The starting design was a nanobody that sat with its CDR2 and CDR3 against a mostly helical patch of Toyonsin, from Bacillus.

Target: MINTAWKIIKALQKYGTKAYNVIKKGGQAMYDSFMAAKAKGWTHAAWWLVEHGSTLGTFYDLLKAAGLID

Starting design: QVQLVESGGGSVQAGGSLRLSCAASGSTISTYVMAWFRQAPGKGREGVAVIDGGFLLSDAVKGRFTISQDNAKNTLYLQMNSLKPEDTAMYYCAATDKGRYYRILRSSENYPYWGQGTQVTVSS

Predicted structure:
Amino acid sequence: MINTAWKIIKALQKYGTKAYNVIKKGGQAMYDSFMAAKAKGWTHAAWWLVEHGSTLGTFYDLLKAAGLID
Amino acid sequence: QVQLVESGGGSVQAGGSLRLSCAASGSTISTYVMAWFRQAPGKGREGVAVIDGGFLLSDAVKGRFTISQDNAKNTLYLQMNSLKPEDTAMYYCAATDKGRYYRILRSSENYPYWGQGTQVTVSS
């Protein structure tokens, strides 16, 4: 789970806008909540994903389907 | 099943360093989510660091502490640098089974296995 959170974060850092647009497809409310956590820093974003497993799973699946996570 | 024993606590001046160890027996720590918690007098147990492949640190210790594990020695570590008086607490090693369902890994109630703790005291 922690490794999955960091894979998502690394994809966001590596692919920028492309990756953000991909995870936004999971829903605006979920995206907005994650972005609020990210605004506090990447460590907060990682903790948030670990504590919100349905969103972590959704973001991972979206990014993997888009080819942005191995 | 898994038994956990902490060591390495002690008294140190502010700015100093300590390395805590948690020796595990009865089971292999690589099959668990491992964590460090701490409890200061009159407070609840506070999550410090969690490791499960990757790791996470609390804001209070980010940049100063490092969590690691040595699977060959079946031992969890907490390297504590730039210690502050507010780091004074009993430090606990904890383990929970790797699960399919997500748990709040900073919450002590999600950890069934605990060591007895090691005291860290930081004087100003």
């Amino acid at each position: 789970m922690i490794n999955t959170a960091w894979k998502i974060i690394k994809a966001l850092q590596k692919y920028g806008t492309k990756a953000y647009n991909v995870i936004k497809k999971g829903g605006q409310a979920m995206y907005d909540s994650f972005m609020a956590a990210k605004a506090k820093g990447w460590t907060h974003a990682a903790w948030w994903l670990v504590e919100h497993g349905s969103t972590l799973g959704t973001f991972y699946d979206l990014l993997k389907a888009a080819g942005l996570i191995d | 099943q898994v038994q956990l024993v902490e060591s390495g606590g002690g008294s140190v001046q502010a700015g100093g360093s300590l390395r805590l160890s948690c020796a595990a027996s009865g089971s292999t720590i690589s099959t668990y989510v491992m964590a460090w918690f701490r409890q200061a007098p009159g407070k609840g147990r506070e999550g410090v660091a969690v490791i499960d492949g990757g790791f996470l640190l609390s804001d209070a210790v980010k940049g100063r502490f490092t969590i690691s594990q040595d699977n060959a020695k079946n031992t969890l570590y907490l390297q504590m640098n730039s210690l502050k008086p507010e780091d004074t607490a009993m430090y606990y090693c904890a383990a929970t089974d790797k699960g399919r369902y997500y748990r709040i890994l900073r919450s002590s109630e999600n950890y069934p296995y605990w060591g007895q703790g090691t005291q860290v005291t930081v004087s100003s």

Numbering runs sequentially along each chain, not by an antibody scheme. In CDR2, L56 nestled among target I2, W6, A46, W47 and V50, and the binder's own V50 met target I2 and W47. The backbones of binder G54, F55 and L57 hydrogen-bonded to target N3, W6 and W47, respectively. Binder D59 hydrogen-bonded to target H44, and framework K62 rested on target T43. From CDR3, Y102 covered target M1 and G53, I104 met target E51, L105 met target V50, and R106 lay against target W47 while forming a salt bridge with E51.

Nothing was measured in the lab: every structure and outcome here was computed. Each variant was built on and compared with the best design so far, called the reference.

For L105W/R106L, the predicted outcome was a loss of affinity. The variant could not be placed reliably. Leucine cannot keep the salt bridge from binder R106 to target E51, and tryptophan may have been too bulky beside target V50. The starting design remained the reference.

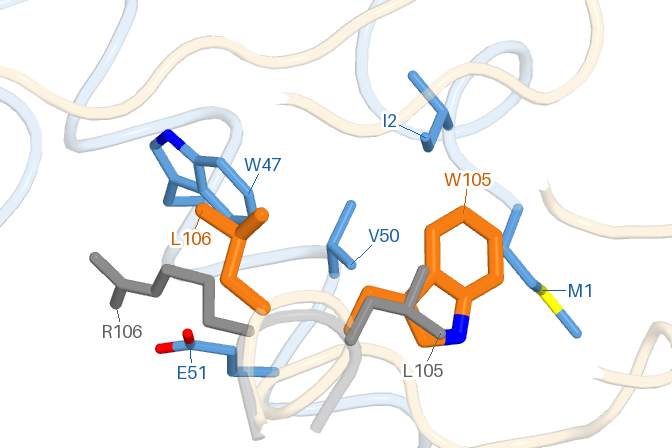
L105W/R106L laid onto the earlier pose near target W47, V50 and E51, with old side chains gray, new ones orange and target residues blue. Here and below, any dashes link polar atoms that lie close in one sampled model; some don't hold up in repeat predictions, and the text doesn't count them.

With Y101D/Y102G, the binder was predicted to bind more readily, and this became the reference. Y101 had made no steady contact, and D101 only grazed target E51. G102 gave up the tyrosine's packing for light contact with target M1, V50 and E51, while binder L105 loosened from target V50. These contacts do not explain the gain.

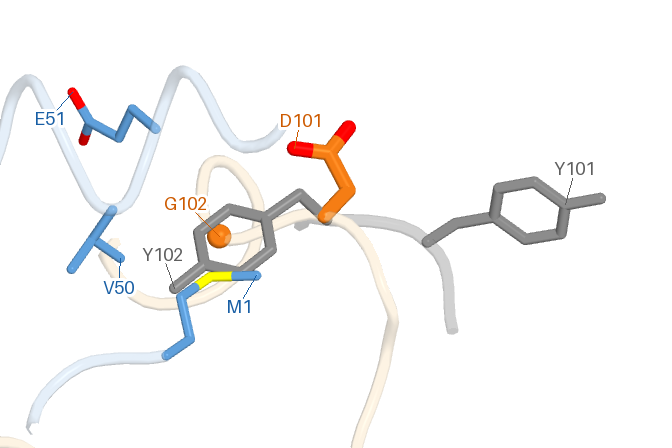
Y101D/Y102G near target M1, V50 and E51, with the old binder laid onto the new pose.

L56W/G102H sent predicted binding sharply downward. No dependable pose emerged. Binder L56 had fitted into the hydrophobic patch around target I2 and W47, which tryptophan may have overfilled, and histidine put a ring back where G102 had left space.

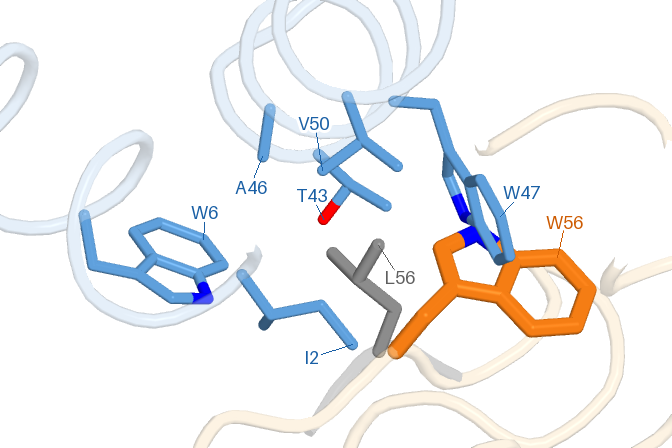
L56W laid onto the earlier pose among target I2, W6, A46, W47 and V50.

V50Y/L56V gave a large predicted loss of affinity. Both binder positions had leaned on target W47, and the new placement was uncertain. Enlarging one side chain while shortening the other may have spoiled their joint fit around that ring.

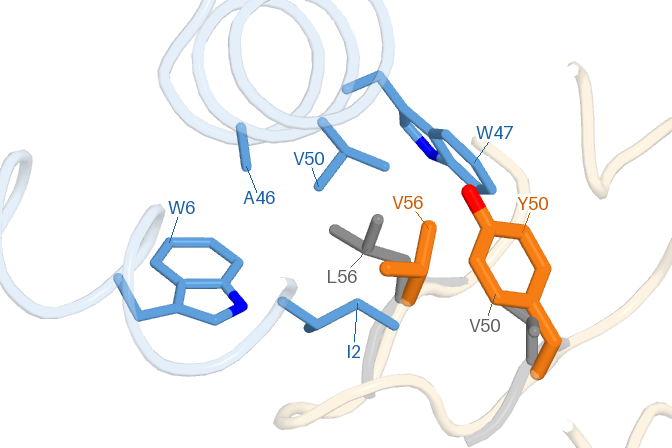
V50Y/L56V laid onto the earlier pose near target I2, W47 and V50.

Carrying L57A/D59S/L105F, the nanobody was expected to bind far less readily. Its pose was unresolved. Serine may have been too short for binder D59's hydrogen bond to target H44, and phenylalanine added bulk near target W47 and V50. Binder L57 had bonded through its backbone, which alanine retains.

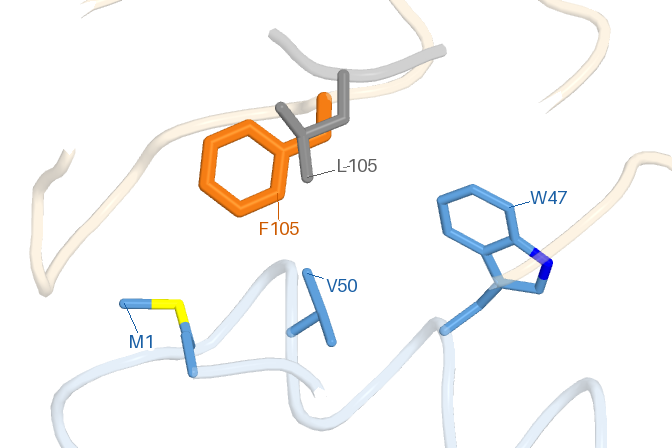
L105F beside target M1, W47 and V50.

For G54P/G102R/R106N, the direction of predicted binding was steeply down. No trustworthy complex was found. Proline could have distorted the backbone that bonded to target N3, arginine could have crowded target V50, and asparagine lacks the charge that paired with target E51.

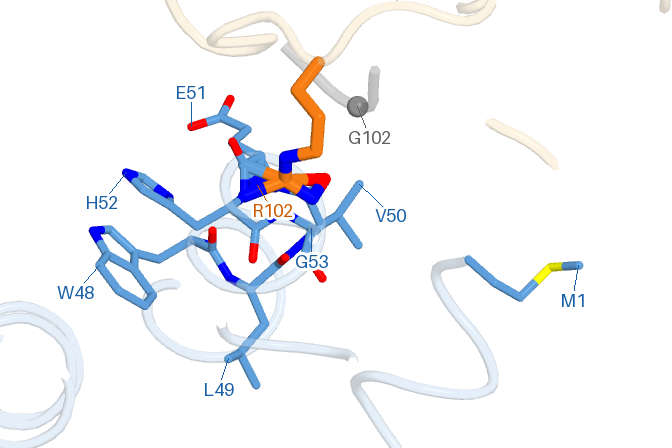
G102R near target M1, V50, E51 and H52.

The prediction for G53N/L56F/D59N was a large drop in affinity. The binder had no settled position. Its G53 had only brushed target N3, but losing glycine may have strained CDR2. The variant also put an aromatic ring into the hydrophobic patch and removed a negative charge beside target H44.

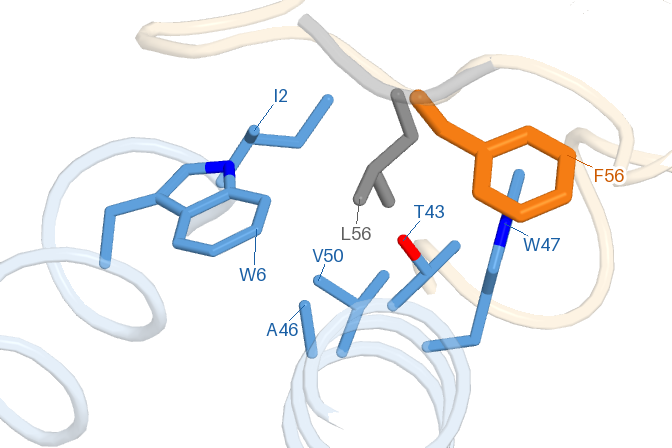
L56F laid onto the earlier pose among target I2, W6, A46, W47 and V50.

L56I/R103F/I104V was modelled as binding less readily. The pose was again doubtful. Binder R103 had lain against target E51, where phenylalanine offers neither charge nor hydrogen bonding. L56I kept the side chain's size and greasiness, and binder I104 had no steady contact to lose in this reference, so R103F was a plausible but unproven cause.

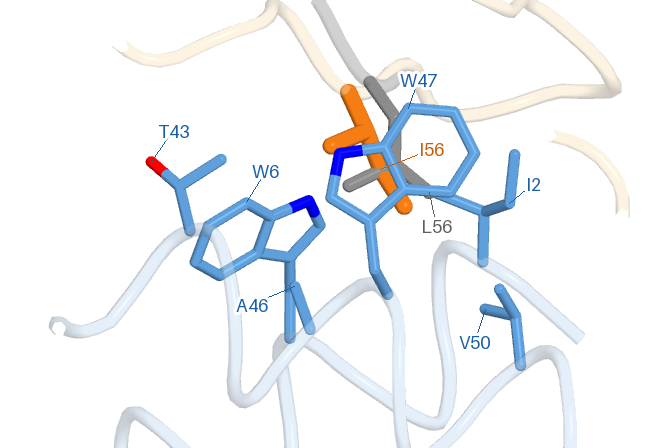
L56I among target I2, W6, A46, W47 and V50.

G53R/D59Q/R103P pushed predicted binding far lower. With no reliable structure, the causes could only be inferred: a long side chain replaced a CDR2 glycine, the acid facing target H44 became neutral, and a rigid proline displaced the arginine beside target E51.

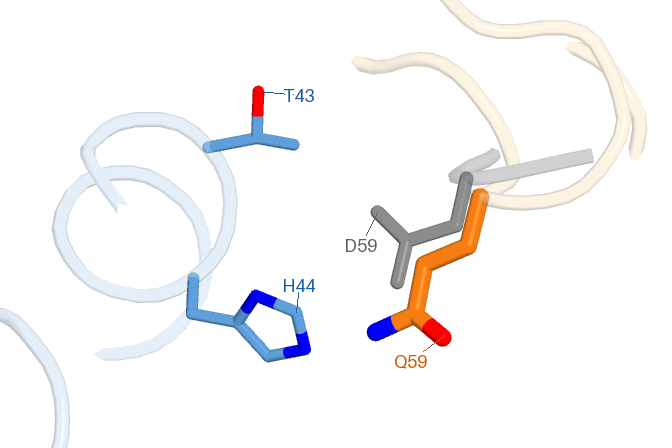
D59Q laid onto the earlier pose near target T43 and H44.

For G53S/L57G/G102R, the computed result was a heavy loss of affinity. No clear binding mode remained. Glycine at binder position 57 may have loosened the backbone that bonded to target W47, while the other mutations added side chains at glycines lying close to the target.

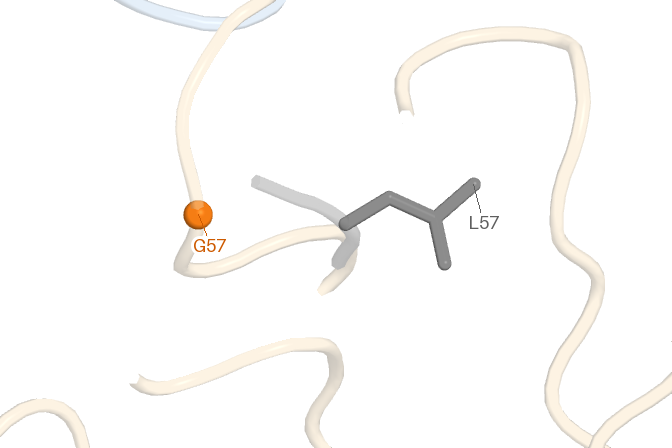
L57G laid onto the earlier pose, with no target residue near enough to draw.

With L56I/D97T/L105I, the binder was expected to bind far more readily, and the variant became the reference. I105 sat firmly against target W47 and V50, which leucine had only skimmed. I56 kept target I2, A46 and W47 but let go of W6 and V50, and binder position 97 made no steady contact before or after. Binder D59 moved its hydrogen bond from target H44 to T43, and binder L57 lost its bond to target W47. Isoleucine's branching near the backbone may have improved the fit, though no single mutation could be credited. L56I was evidently tolerable, despite its earlier appearance in a losing variant.

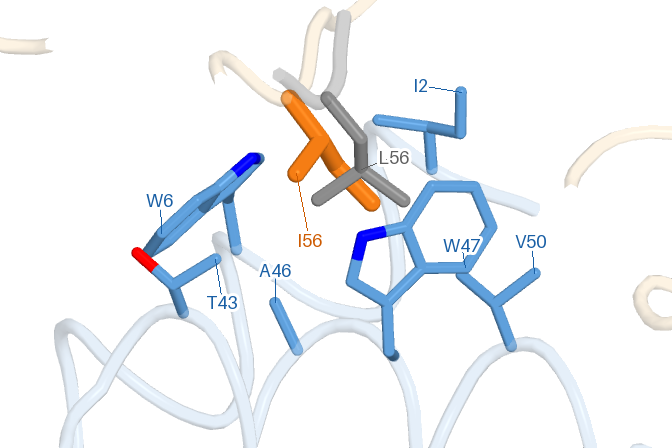
L56I among target I2, W6, T43, A46, W47 and V50.

Under D52E/R103F/I105L, predicted binding fell steeply. The complex could not be modelled with confidence. Binder D52 had scarcely reached target I2, whereas the other mutations removed the arginine at target E51 and reversed the change that had come with closer packing against target W47 and V50.

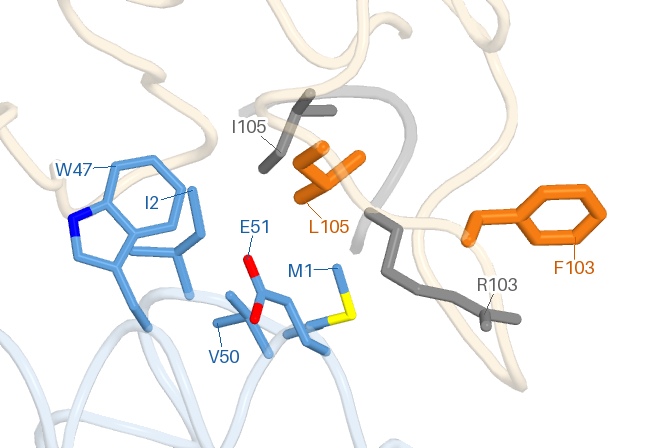
R103F/I105L near target I2, W47, V50 and E51.

D52A/F55V/D101S brought a large predicted loss of affinity. Its placement was unreliable, and the old contacts explain little. Binder F55 had bonded to target W6 through its backbone, D52 had made only glancing contact, and D101 nothing steady. An effect on loop shape was possible.

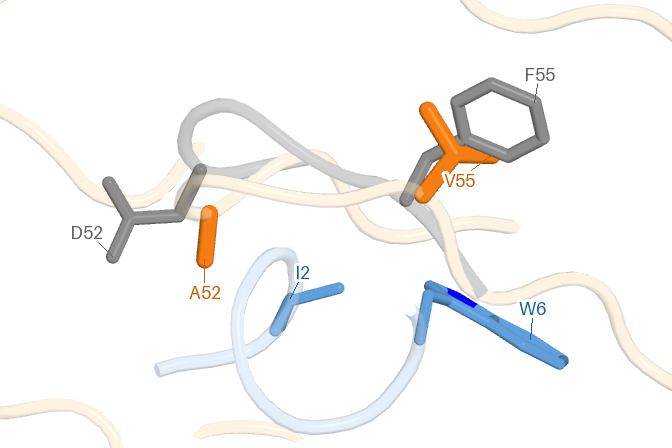
D52A/F55V laid onto the earlier pose near target I2 and W6.

G99S/I104G/S107G was predicted to bind more readily and was carried forward as the reference. None of the old residues had held the target steadily, and of the new ones only S99 brushed target M1. The contacts at these positions do not account for the gain, though the added glycines may have helped CDR3 settle.

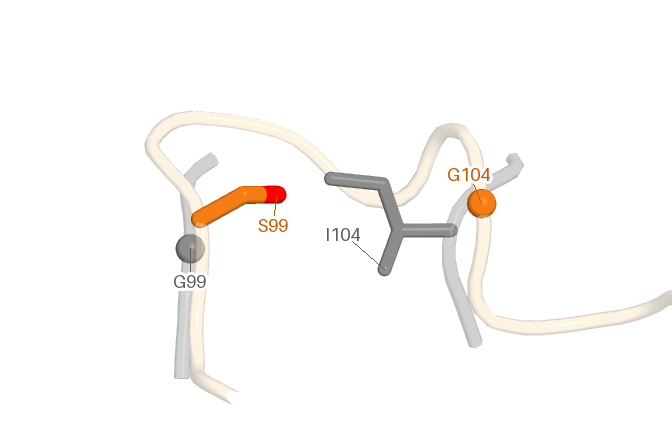
G99S/I104G, with no target residue near enough to draw.

V50T/D59H turned predicted binding sharply downward. No convincing pose survived. Threonine put a hydroxyl where binder V50 had offered a nonpolar surface to target W47, and histidine may not have reproduced the aspartate's hydrogen bond to target T43.

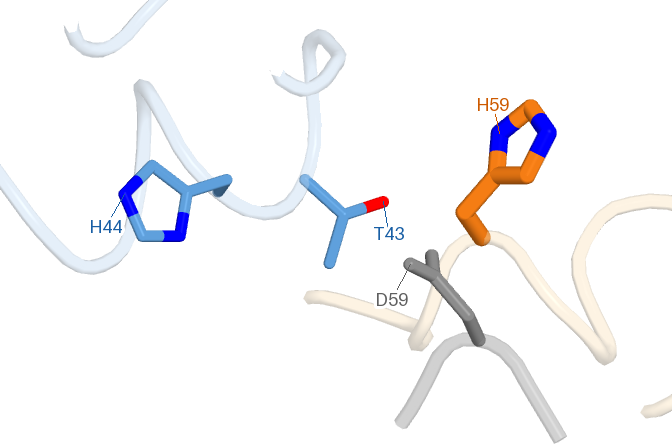
D59H near target T43 and H44.

For F55H/I105L, the predicted result was weaker affinity. H55 kept the backbone hydrogen bond to target W6. Binder I105 had reached target I2, W47 and V50 in this reference, but leucine held only W47. That suggested shape mattered at 105, although a cost from F55H could not be excluded.

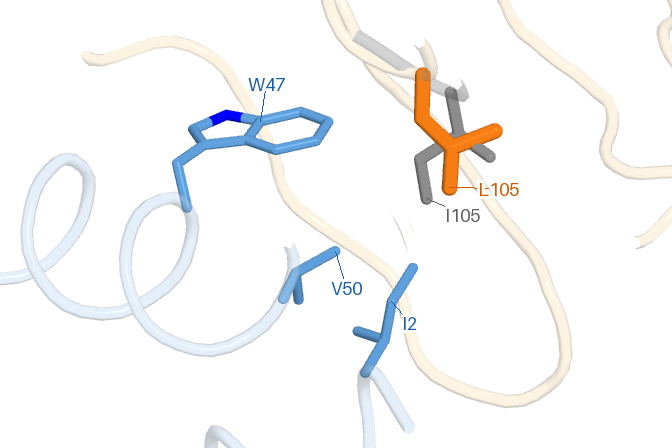
I105L beside target I2, W47 and V50.

With D59E/G102A/I105M, the nanobody was computed to bind far less readily. E59 preserved the hydrogen bond and packing with target T43. A102 pressed against target M1 and V50 but lost glycine's backbone-to-backbone hydrogen bond with that V50, and M105 kept target I2 and W47 while also releasing V50. A poorer fit around this target valine was a plausible cause.

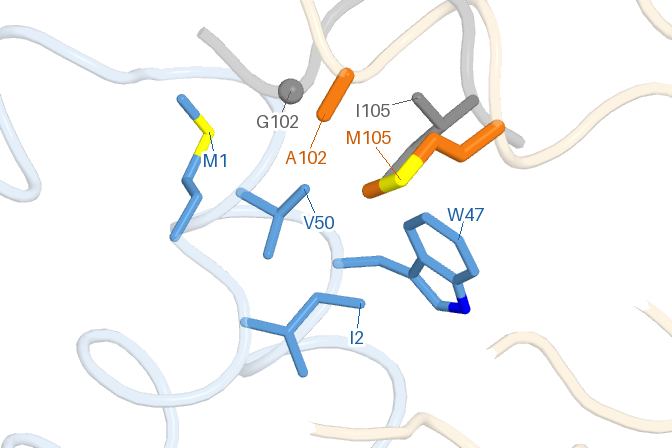
G102A/I105M near target M1, I2, W47 and V50.

For I56T/S99D/D101L, predicted binding moved strongly downward. The pose became uncertain. Threonine kept isoleucine's branching but brought a smaller, polar side chain to target I2, A46 and W47, probably a poor match. Binder S99 and D101 had only grazed target M1, so their share was unclear.

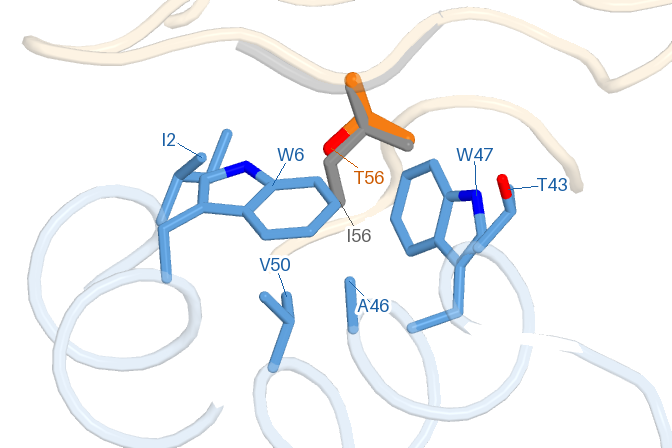
I56T laid onto the earlier pose among target I2, A46 and W47.

The best design overall combined Y101D/Y102G, L56I/D97T/L105I and G99S/I104G/S107G. It had a confidently modelled interface and was predicted to bind far better than the start.

Final design: QVQLVESGGGSVQAGGSLRLSCAASGSTISTYVMAWFRQAPGKGREGVAVIDGGFILSDAVKGRFTISQDNAKNTLYLQMNSLKPEDTAMYYCAATTKSRDGRGIRGSENYPYWGQGTQVTVSS

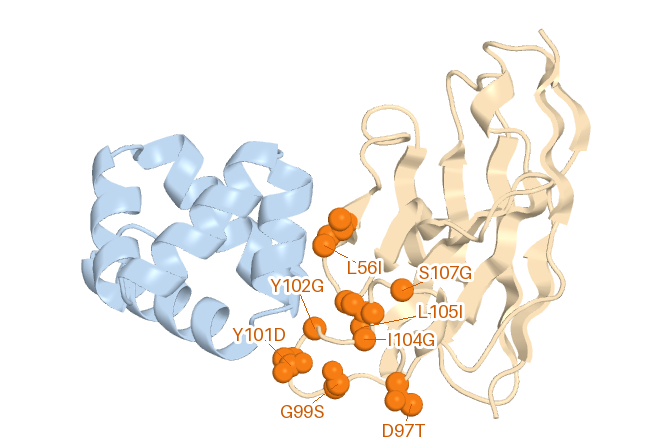
The whole final complex, with the target pale blue, the binder pale orange and side chains that differ from the start as orange spheres.

Because mutations always came in groups, preferences at single positions remain inferences. The predictions favored covering target W47 and its neighbors I2, A46 and V50 with compact aliphatic side chains: valine at binder position 50 and isoleucine at 56 and 105. Beside that core, they favored binder R103 and R106 at target E51, the former hydrogen-bonding to its backbone and the latter forming a salt bridge. At target T43, they favored hydrogen bonds from binder D59 and K62. Backbone contacts completed the interface, from binder G54 and F55 to target N3 and W6, and from binder G102 to target V50.

The predictions argued against aromatic residues at binder positions 50, 56 and 105, threonine at 50 or 56, and leucine or methionine in place of I105. Every variant that replaced binder D59, R103 or R106, or gave up glycine at binder position 53, 54 or 102, was also predicted to bind worse.